The target is an archaeal MoaD/ThiS family protein.

Target sequence: MMQQQQHVLIRLVGDGGEHELTMAEGATVREALLAANLLPSLHIVSHEQQVLPMTTALQGDVTLEVTRIASGG

Starting nanobody, numbered sequentially along the chain: EVQLVESGGGLVQPGGSLTLSCAASGFLSSSYVLAWYRQAPGKKRELVAFIDEEGYKYYMDSVKGRFTISRDNAKNSVYLQMNSLRAEDTAVYYCAATSSTRLKASWGQGTLVTVSS

This is the structural model for those sequences.
């Protein structure tokens, strides 16, 4: 019996490098950062140049833009 | 779902101050990120400041120390206090709210700020 798993492909681009993550459907932006070994307290995550909450649930395949905020500039 | 209305824009001299207000109608859960963006003529829209669901505040470098973002949950509103205004702050300012359940912000109509002597 095959069991279909619901996963999403999350691509992070920008600061911290490029990452391709396979995560469970509903994984949060915070969880995606942690899976990429990026500190949520030091990064802003955006989609189409719109800032997302860290608690955003990712329900489909998506590319997210990461910006580091720790160095002031 | 959420509708946002900005107010408080206008013409001000360099060194002056303005307070922008953004009132939300409809449901605004505690999980929203509330932000101010601005767009000058011929330029891309840029993030000016945001306040997240935990109360963390971010400011772009060029406004840090001059602008203050705040929210009033009882009034379902977010504010941008702008001090020491400069000509390069001239832009249409947009309020945006982004929930944890979608990837797109809800946007206000914009309010024009002109800093000119």
């Amino acid at each position: 019996m095959m069991q279909q798993q619901q996963h999403v492909l999350i691509r992070l681009v920008g600061d911290g490098g490029e990452h391709e993550l396979t995560m469970a459907e509903g994984a949060t932006v915070r969880e995606a950062l942690l899976a990429a070994n990026l500190l949520p307290s030091l990064h802003i995550v955006s989609h189409e140049q719109q800032v997302l909450p860290m608690t955003t649930a990712l329900q489909g395949d998506v590319t997210l833009e990461v910006t580091r905020i720790a160095s002031g500039g | 779902e959420v509708q946002l209305v900005e107010s408080g824009g206008g013409l001000v001299q360099p060194g002056g101050s303005l307070t922008l207000s953004c009132a939300a109608s409809g449901f605004l859960s505690s999980s929203y990120v509330l932000a101010w963006y601005r767009q000058a003529p011929g330029k891309k829209r840029e993030l000016v400041a945001f306040i997240d669901e935990e109360g963390y505040k971010y400011y772009m470098d060029s406004v840090k120390g001059r602008f203050t973002i705040s929210r009033d949950n009882a009034k379902n509103s977010v504010y941008l206090q702008m001090n020491s205004l400069r000509a390069e702050d001239t832009a249409v300012y947009y309020c945006a709210a982004t929930s944890s359940t979608r990837l797109k912000a809800s946007w206000g109509q914009g309010t024009l700020v002109t800093v000119s002597s």

All structures and outcomes here are computed predictions, so experiments might show something different.

Is the binder mutant Y58W/R102L/L103Q better, worse or tied with the starting design, the initial baseline? In CDR2, Y58 rests against target I44 and I69. In CDR3, R102 grazes target L52 and T56, while L103 lies against target H47 and L52 and hydrogen-bonds to H47 through its own backbone.

Prediction: Far worse. No reliable bound arrangement emerges. Polar glutamine may be a poor substitute for leucine beside target L52, but the three swaps cannot be separated.

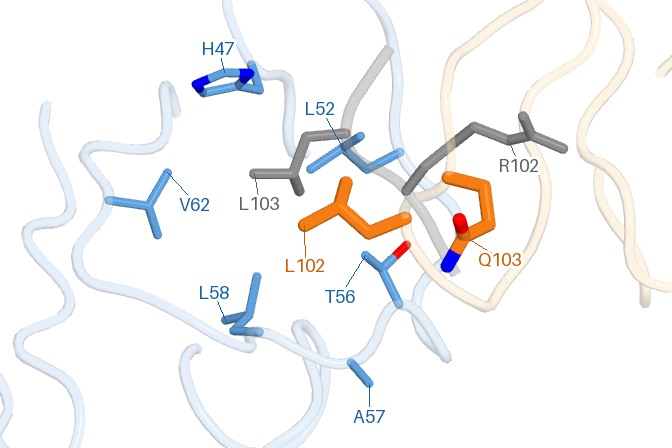
L103Q and R102L overlaid on the baseline pose near target H47, L52 and T56, with old side chains gray, new ones orange and target residues blue. The close-ups each come from a single predicted structure, whose polar contacts are dashed; the discussion ignores those that don't recur across predictions.

Does K57L/R102G help or harm binding? Binder K57 has no lasting contact with the target, and R102 only brushes target L52 and T56.

Prediction: Harms it greatly. The mutant cannot be placed on the target with confidence. The old contacts do not explain this, though glycine could make CDR3 too flexible.

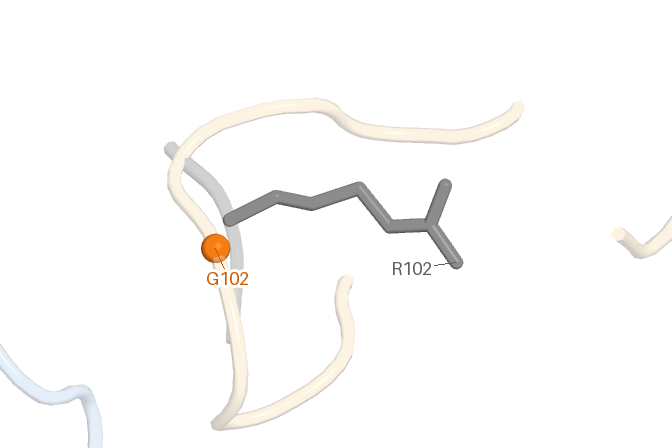
R102G, with no target residue near enough to draw.

Does E53V/S100Q improve or worsen binding? Binder E53 hydrogen-bonds to target T55, while S100 sits against T55 and pairs backbone to backbone with target A57.

Prediction: Worsens it sharply. No convincing complex forms. Valine lacks a hydrogen-bonding side chain and glutamine needs more room than serine, so either might spoil the fit around target T55.

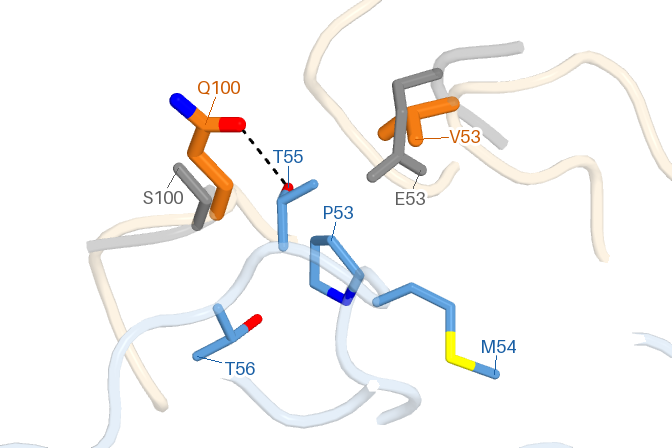
S100Q and E53V beside target P53, M54, T55 and T56.

Is V33W/T98M/L103S better, worse or a tie? Binder V33, in CDR1, and T98, in CDR3, both touch target P53, and T98 hydrogen-bonds to the backbone of target V51. Binder L103 covers target H47 and L52.

Prediction: Far worse. The binding mode becomes uncertain. Larger side chains may crowd target P53, while serine offers little of leucine's nonpolar surface.

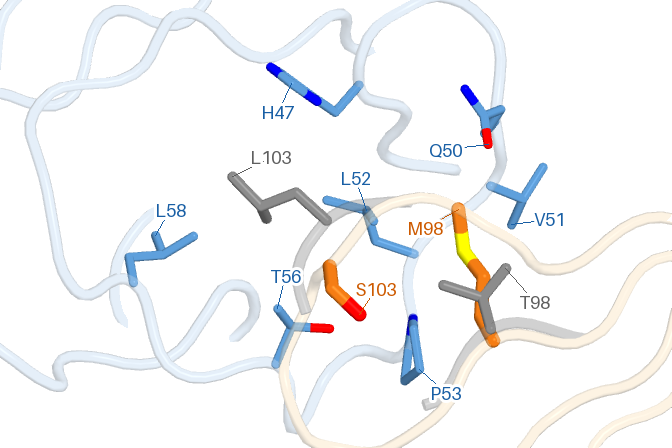
L103S and T98M overlaid on the baseline pose near target H47, V51, L52 and P53.

Does E53D help or harm? It shortens the CDR2 side chain that hydrogen-bonds to target T55.

Prediction: Neither, really, so the baseline stays. Binder D53 makes no steady contact, and neighboring E54 loses its salt bridge to target R30. These exposed polar links may contribute little in this setting.

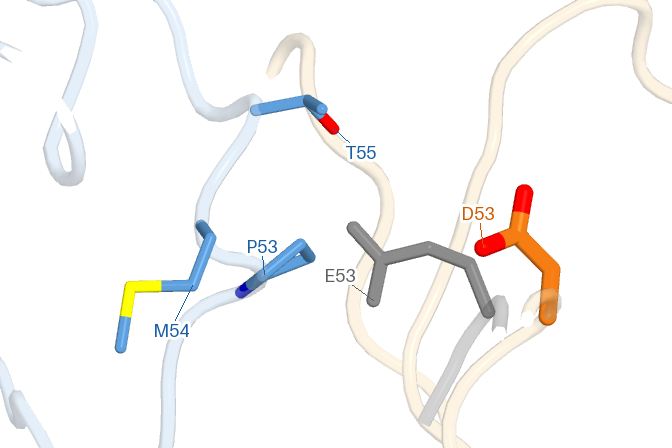
E53D beside target P53, M54 and T55.

Does V33Y/E53W/R102E improve or worsen binding? Binder V33 leans on target P53, E53 bonds to target T55, and R102 skims target L52 and T56.

Prediction: Worsens it greatly. There is no dependable pose to inspect. The aromatic rings may be too bulky for this stretch of the target, and the charge reversal at binder position 102 could also matter.

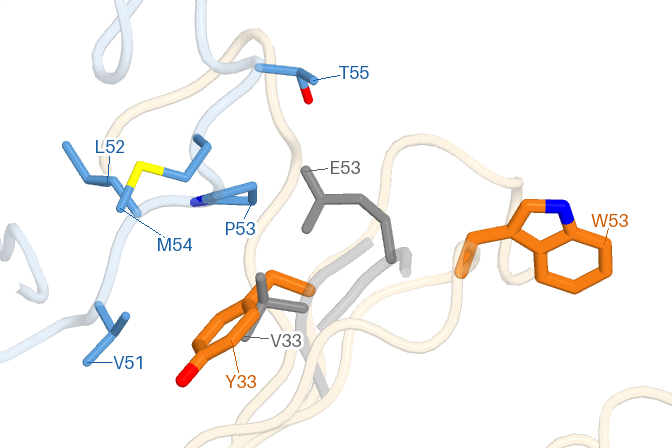
V33Y and E53W along target V51 through T55.

How does Y58R/T98N/A105N rate: better, worse or a tie? Binder Y58 contacts target I44 and I69, T98 meets target P53 and the V51 backbone, and A105 in CDR3 uses its backbone to hydrogen-bond to target Q50.

Prediction: Worse. Binder N98 keeps threonine's contacts, N105 adds packing and a hydrogen bond with target Q50, and E53 gains contacts with target M54 and T55. However, binder W107 loses its hydrogen bond to Q50, and R58 retains only target I69. Asparagine may be competing with W107 for Q50, so a new bond need not be a net gain.

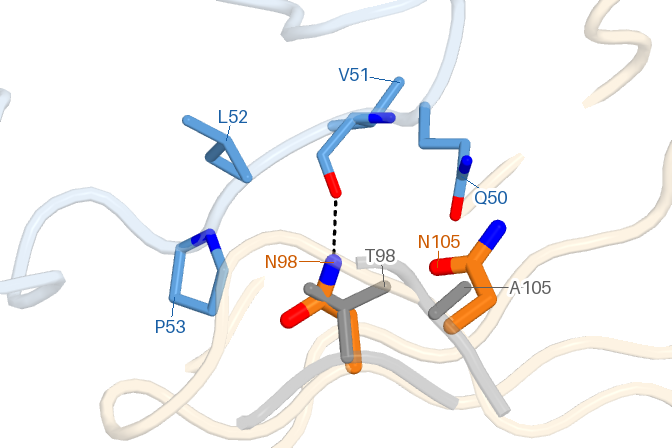
T98N and A105N beside target Q50, V51, L52 and P53.

Does Y56R help or harm binding? This binder tyrosine sits in CDR2 and makes only glancing contact with target I69.

Prediction: Helps, and Y56R joins the baseline. Arginine lightly touches target P40, S41 and M54. Such faint contacts do not fully explain the gain, but P40 and S41 lie in a short helix whose backbone carbonyls may welcome a positive charge.

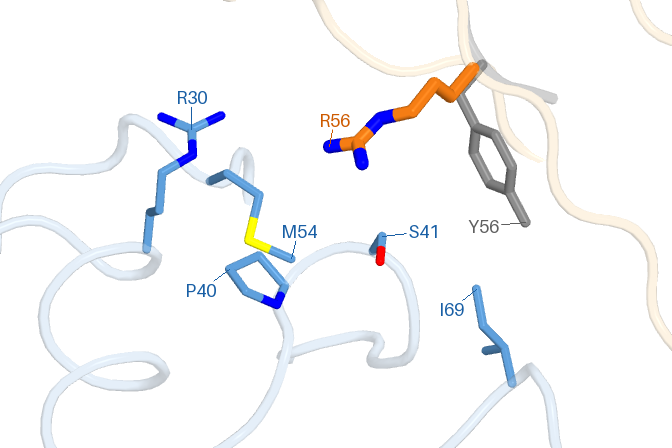
Y56R among target R30, P40, S41, M54 and I69.

Does S31G/Y58W/K104R improve or worsen binding? Binder S31, in CDR1, grazes target P53 and T55, Y58 lies against target I44 and I69, and K104, in CDR3, brushes target Q50.

Prediction: Worsens it. Binder G31 and R104 remain peripheral, and W58 keeps target I69 but leaves I44. Binder Y37 gains a hydrogen bond to the target Q49 backbone, while E53 loses its bonds to target T55. The larger ring or the flexible glycine may shift the loops.

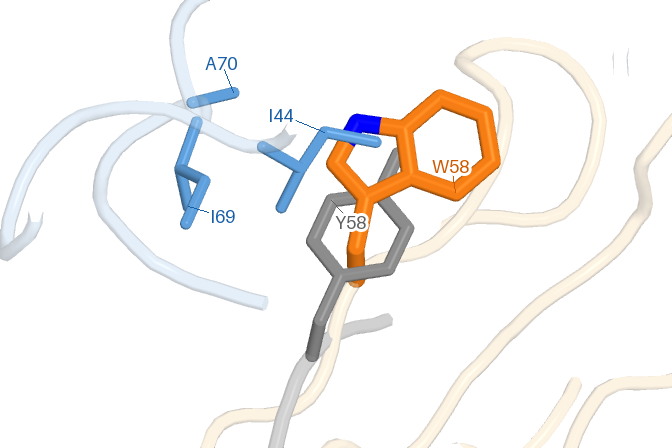
Y58W beside target I44, I69 and A70.

Is S99P/S100P better, worse or a tie? In the binder's CDR3, S99 skims target P53 and T56, while S100 touches target T55 and shares a backbone hydrogen bond with target A57.

Prediction: Better, and both swaps are carried forward. Binder P99 stays at the margin, while P100 keeps serine's contacts and also settles against target P53. The rings plausibly stiffen the loop in a useful shape and add nonpolar contact, though neither swap is tested alone.

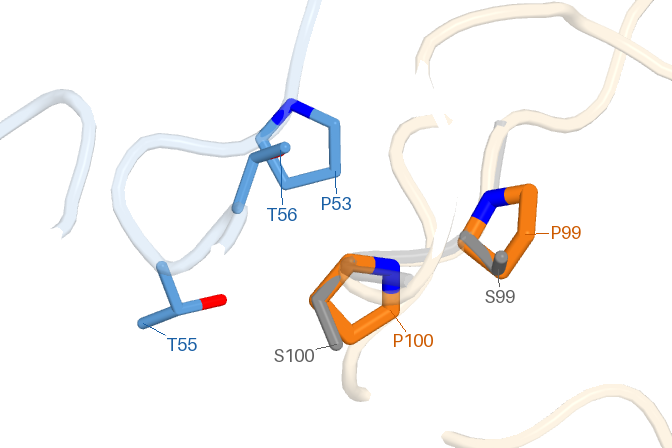
S100P and S99P near target P53, T55 and T56.

Does R56P/R102Q/L103A help or harm? In the current baseline, binder R56 hydrogen-bonds to the backbone of target P40, S41 and H43. Binder R102 grazes target L52 and T56, and L103 rests on target H47 and L52.

Prediction: Harms binding severely. New contacts appear, including binder P56 with target M54 and I69, and binder Q102 with target L58, Q59 and G60. Yet the R56 bonds vanish, A103 holds nothing steadily, and binder V33 and L47 come off target V51. These losses probably outweigh the gains.

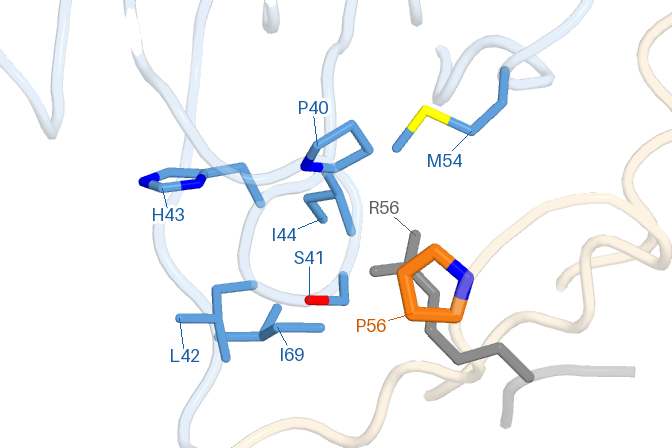
R56P near target P40, S41, H43, M54 and I69.

Does E53Q/R56G/A105E improve or worsen binding? Binder E53 touches target P53 and hydrogen-bonds to M54 and T55. Binder R56 holds the target backbone at P40, S41 and H43, and the A105 backbone bonds to target Q50.

Prediction: Worsens it drastically. No trustworthy pose remains. Glycine cannot replace arginine's reach or charge, which is one likely cost, and glutamate may fit poorly beside target Q50.

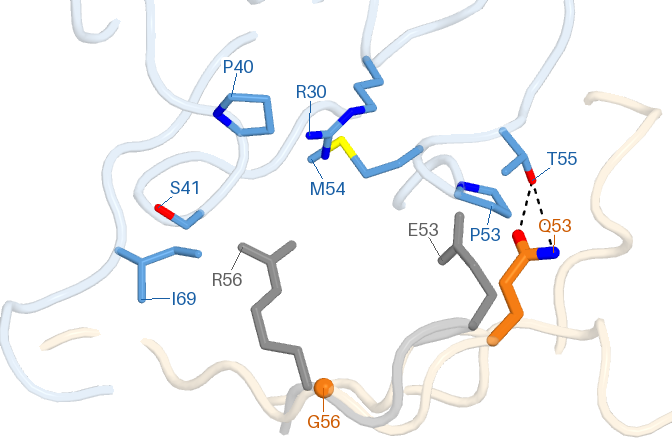
E53Q and R56G near target P40, S41, P53, M54 and T55.

Does R56Y/P99A/T101N come out better, worse or tied? Binder R56 bonds to target P40, S41 and H43, P99 brushes target P53 and T56, and T101 in CDR3 has no stable partner.

Prediction: Far worse. Binder Y56 and N101 make no lasting contact, A99 stays peripheral, and V33 loses target V51. Removing arginine's hydrogen bonds is a likely cause, perhaps compounded by a looser CDR3.

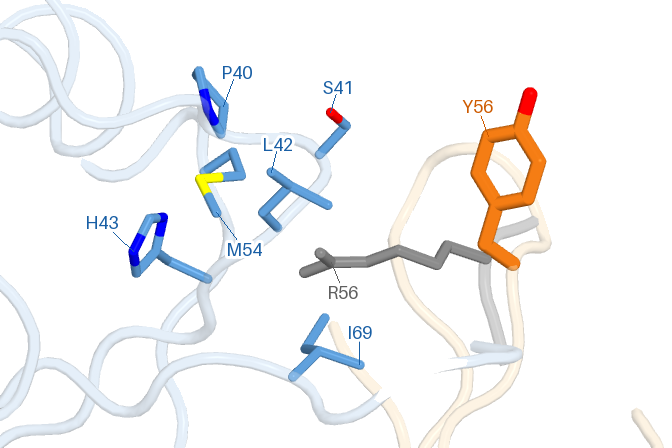
R56Y beside target P40, S41, H43 and M54.

Does R56Y/P100L help or harm binding? Binder R56 reaches the target backbone at P40, S41 and H43, while P100 nestles against target P53 and T55 and pairs with the A57 backbone.

Prediction: Harms it greatly. The mutant finds no well-defined position on the target. It probably suffers from losing both arginine's hydrogen bonds and proline's compact, rigid ring, in unknown proportions.

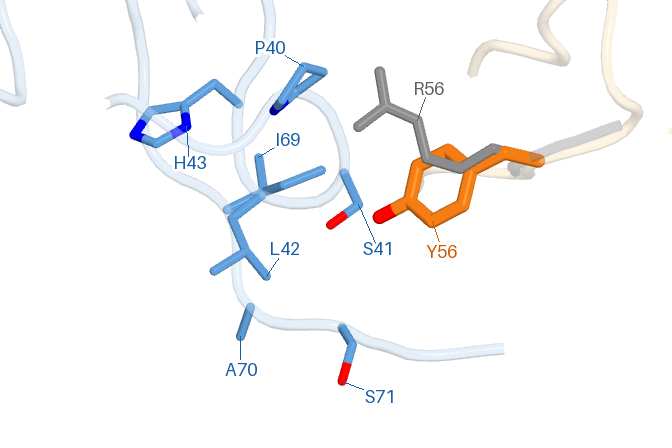
R56Y overlaid on the baseline pose near target P40, S41, H43 and I69.

Does A105H improve or worsen binding? Binder A105 meets target Q50 through a hydrogen bond from its own backbone.

Prediction: Worsens it sharply. Histidine keeps that bond, presses on target Q50 and V51, and hydrogen-bonds to the V51 backbone. Binder L103 regains its bond to target H47, but T98 loses its bond to target V51 and Y58 leaves target I44. The contacts alone do not explain so large a drop, though the ring may strain a close fit between the backbones.

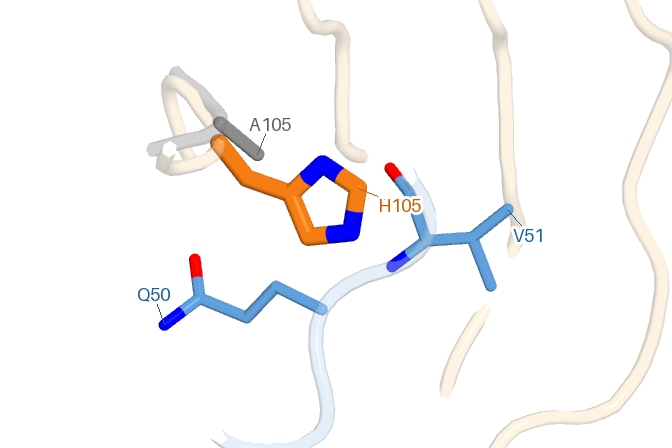
A105H beside target Q50 and V51.

Is E53D/K57I/K104R better, worse or a tie? Binder E53 touches target P53 and hydrogen-bonds to T55 and the backbone of M54 and T55. Binder K57 has no steady partner, and K104 skims target E48 and Q50.

Prediction: Better, and all three swaps enter the baseline. Binder D53 keeps glutamate's contacts and, along with E54, now lies against target M54. Binder L103 regains its bond to target H47, Y58 leaves target I44, and I57 and R104 make little or no contact. The shorter acid may draw CDR2 closer, but E53D alone is neutral in the starting design, so any benefit from it seems to depend on other swaps.

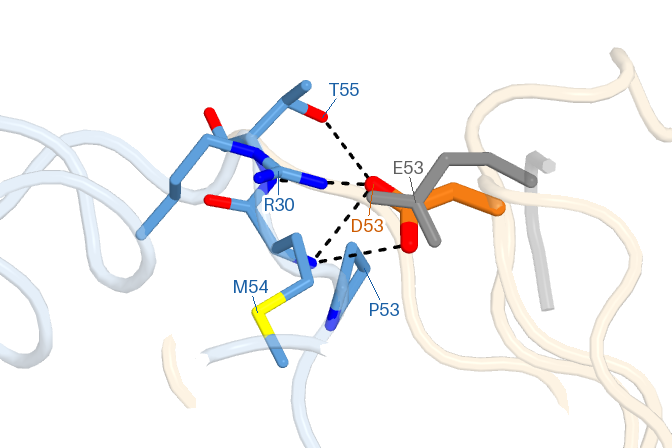
E53D near target R30, P53, M54 and T55.

Does D53Y/R56M/P99S help or harm? Binder D53 engages target P53, M54 and T55, R56 bonds to target P40, S41 and H43, and P99 grazes target P53 and T56.

Prediction: Harms binding severely. Binder Y53 merely rests on target T55, M56 brushes target S41 and I69, and S99 stays marginal. Binder Y58 recovers target I44, but Y37 loses its bond to target Q49 and E54 leaves target M54. Dismantling the CDR2 hydrogen bonds is the likeliest explanation.

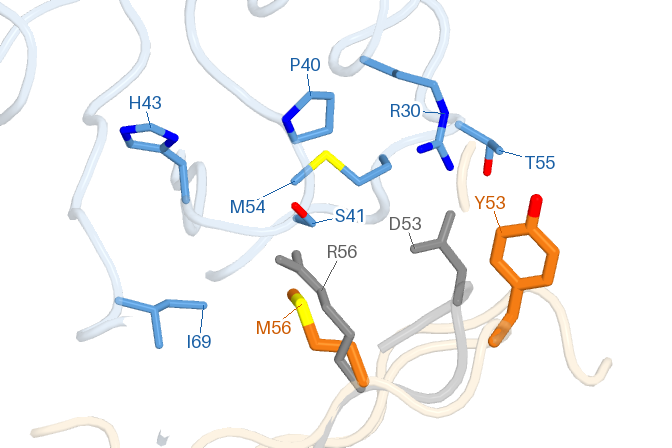
R56M and D53Y near target P40, S41, H43, M54 and T55.

Does V33A/E54G/P100S improve or worsen binding? Binder V33 covers target V51 and P53, and E54 forms a salt bridge with target R30 and touches M54. Binder P100 meets target P53, T55 and A57.

Prediction: Worsens it greatly. Binder A33 keeps only target P53, G54 has no steady contact, and S100 loses P53. Hydrogen bonds to target Q49 and H47 also disappear. The smaller side chains probably leave the interface underfilled and the loops more mobile.

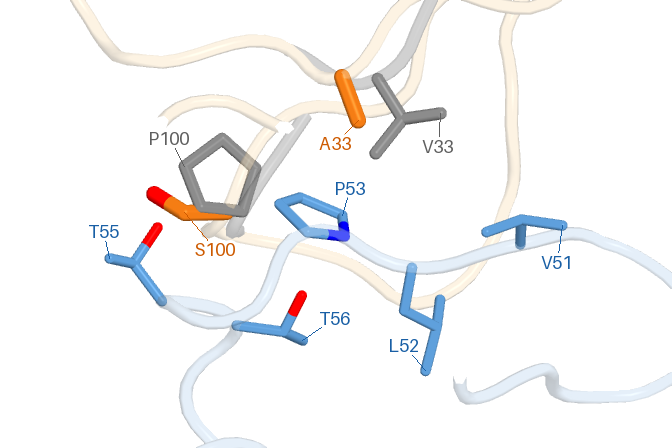
P100S and V33A beside target V51, P53 and T55.

Which design is best overall? It carries E53D/Y56R/K57I/S99P/S100P/K104R and is predicted to bind far better than the starting nanobody, with a confidently modelled interface.

Final sequence: EVQLVESGGGLVQPGGSLTLSCAASGFLSSSYVLAWYRQAPGKKRELVAFIDDEGRIYYMDSVKGRFTISRDNAKNSVYLQMNSLRAEDTAVYYCAATPPTRLRASWGQGTLVTVSS

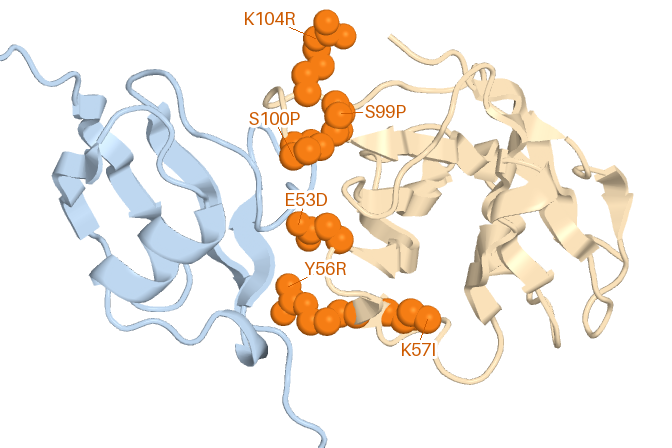
The final complex, with the target pale blue, the binder pale orange and side chains changed from the start as orange spheres.

What does this target want from a binder? The predictions favor snug, largely nonpolar cover for target V51, L52 and P53, supplied by binder V33, L47, F50, T98, P100 and L103. Around it, binder Y37 hydrogen-bonds to the target backbone, A105 and W107 hold target Q50, and Y58 covers target I69.

They also favor arginine at binder position 56, the only swap to help on its own, reaching the backbone of target P40, S41 and H43. Prolines suit positions 99 and 100 as a pair, and acids suit 53 and 54, facing target T55 and R30 respectively.

The predictions argue against replacing the small A105 with a bulky histidine. With less certainty, because the swaps come in groups, they also disfavor removing R56, shrinking L103 or making it polar, replacing R102 or Y58, and placing aromatic rings at binder positions 33 or 53.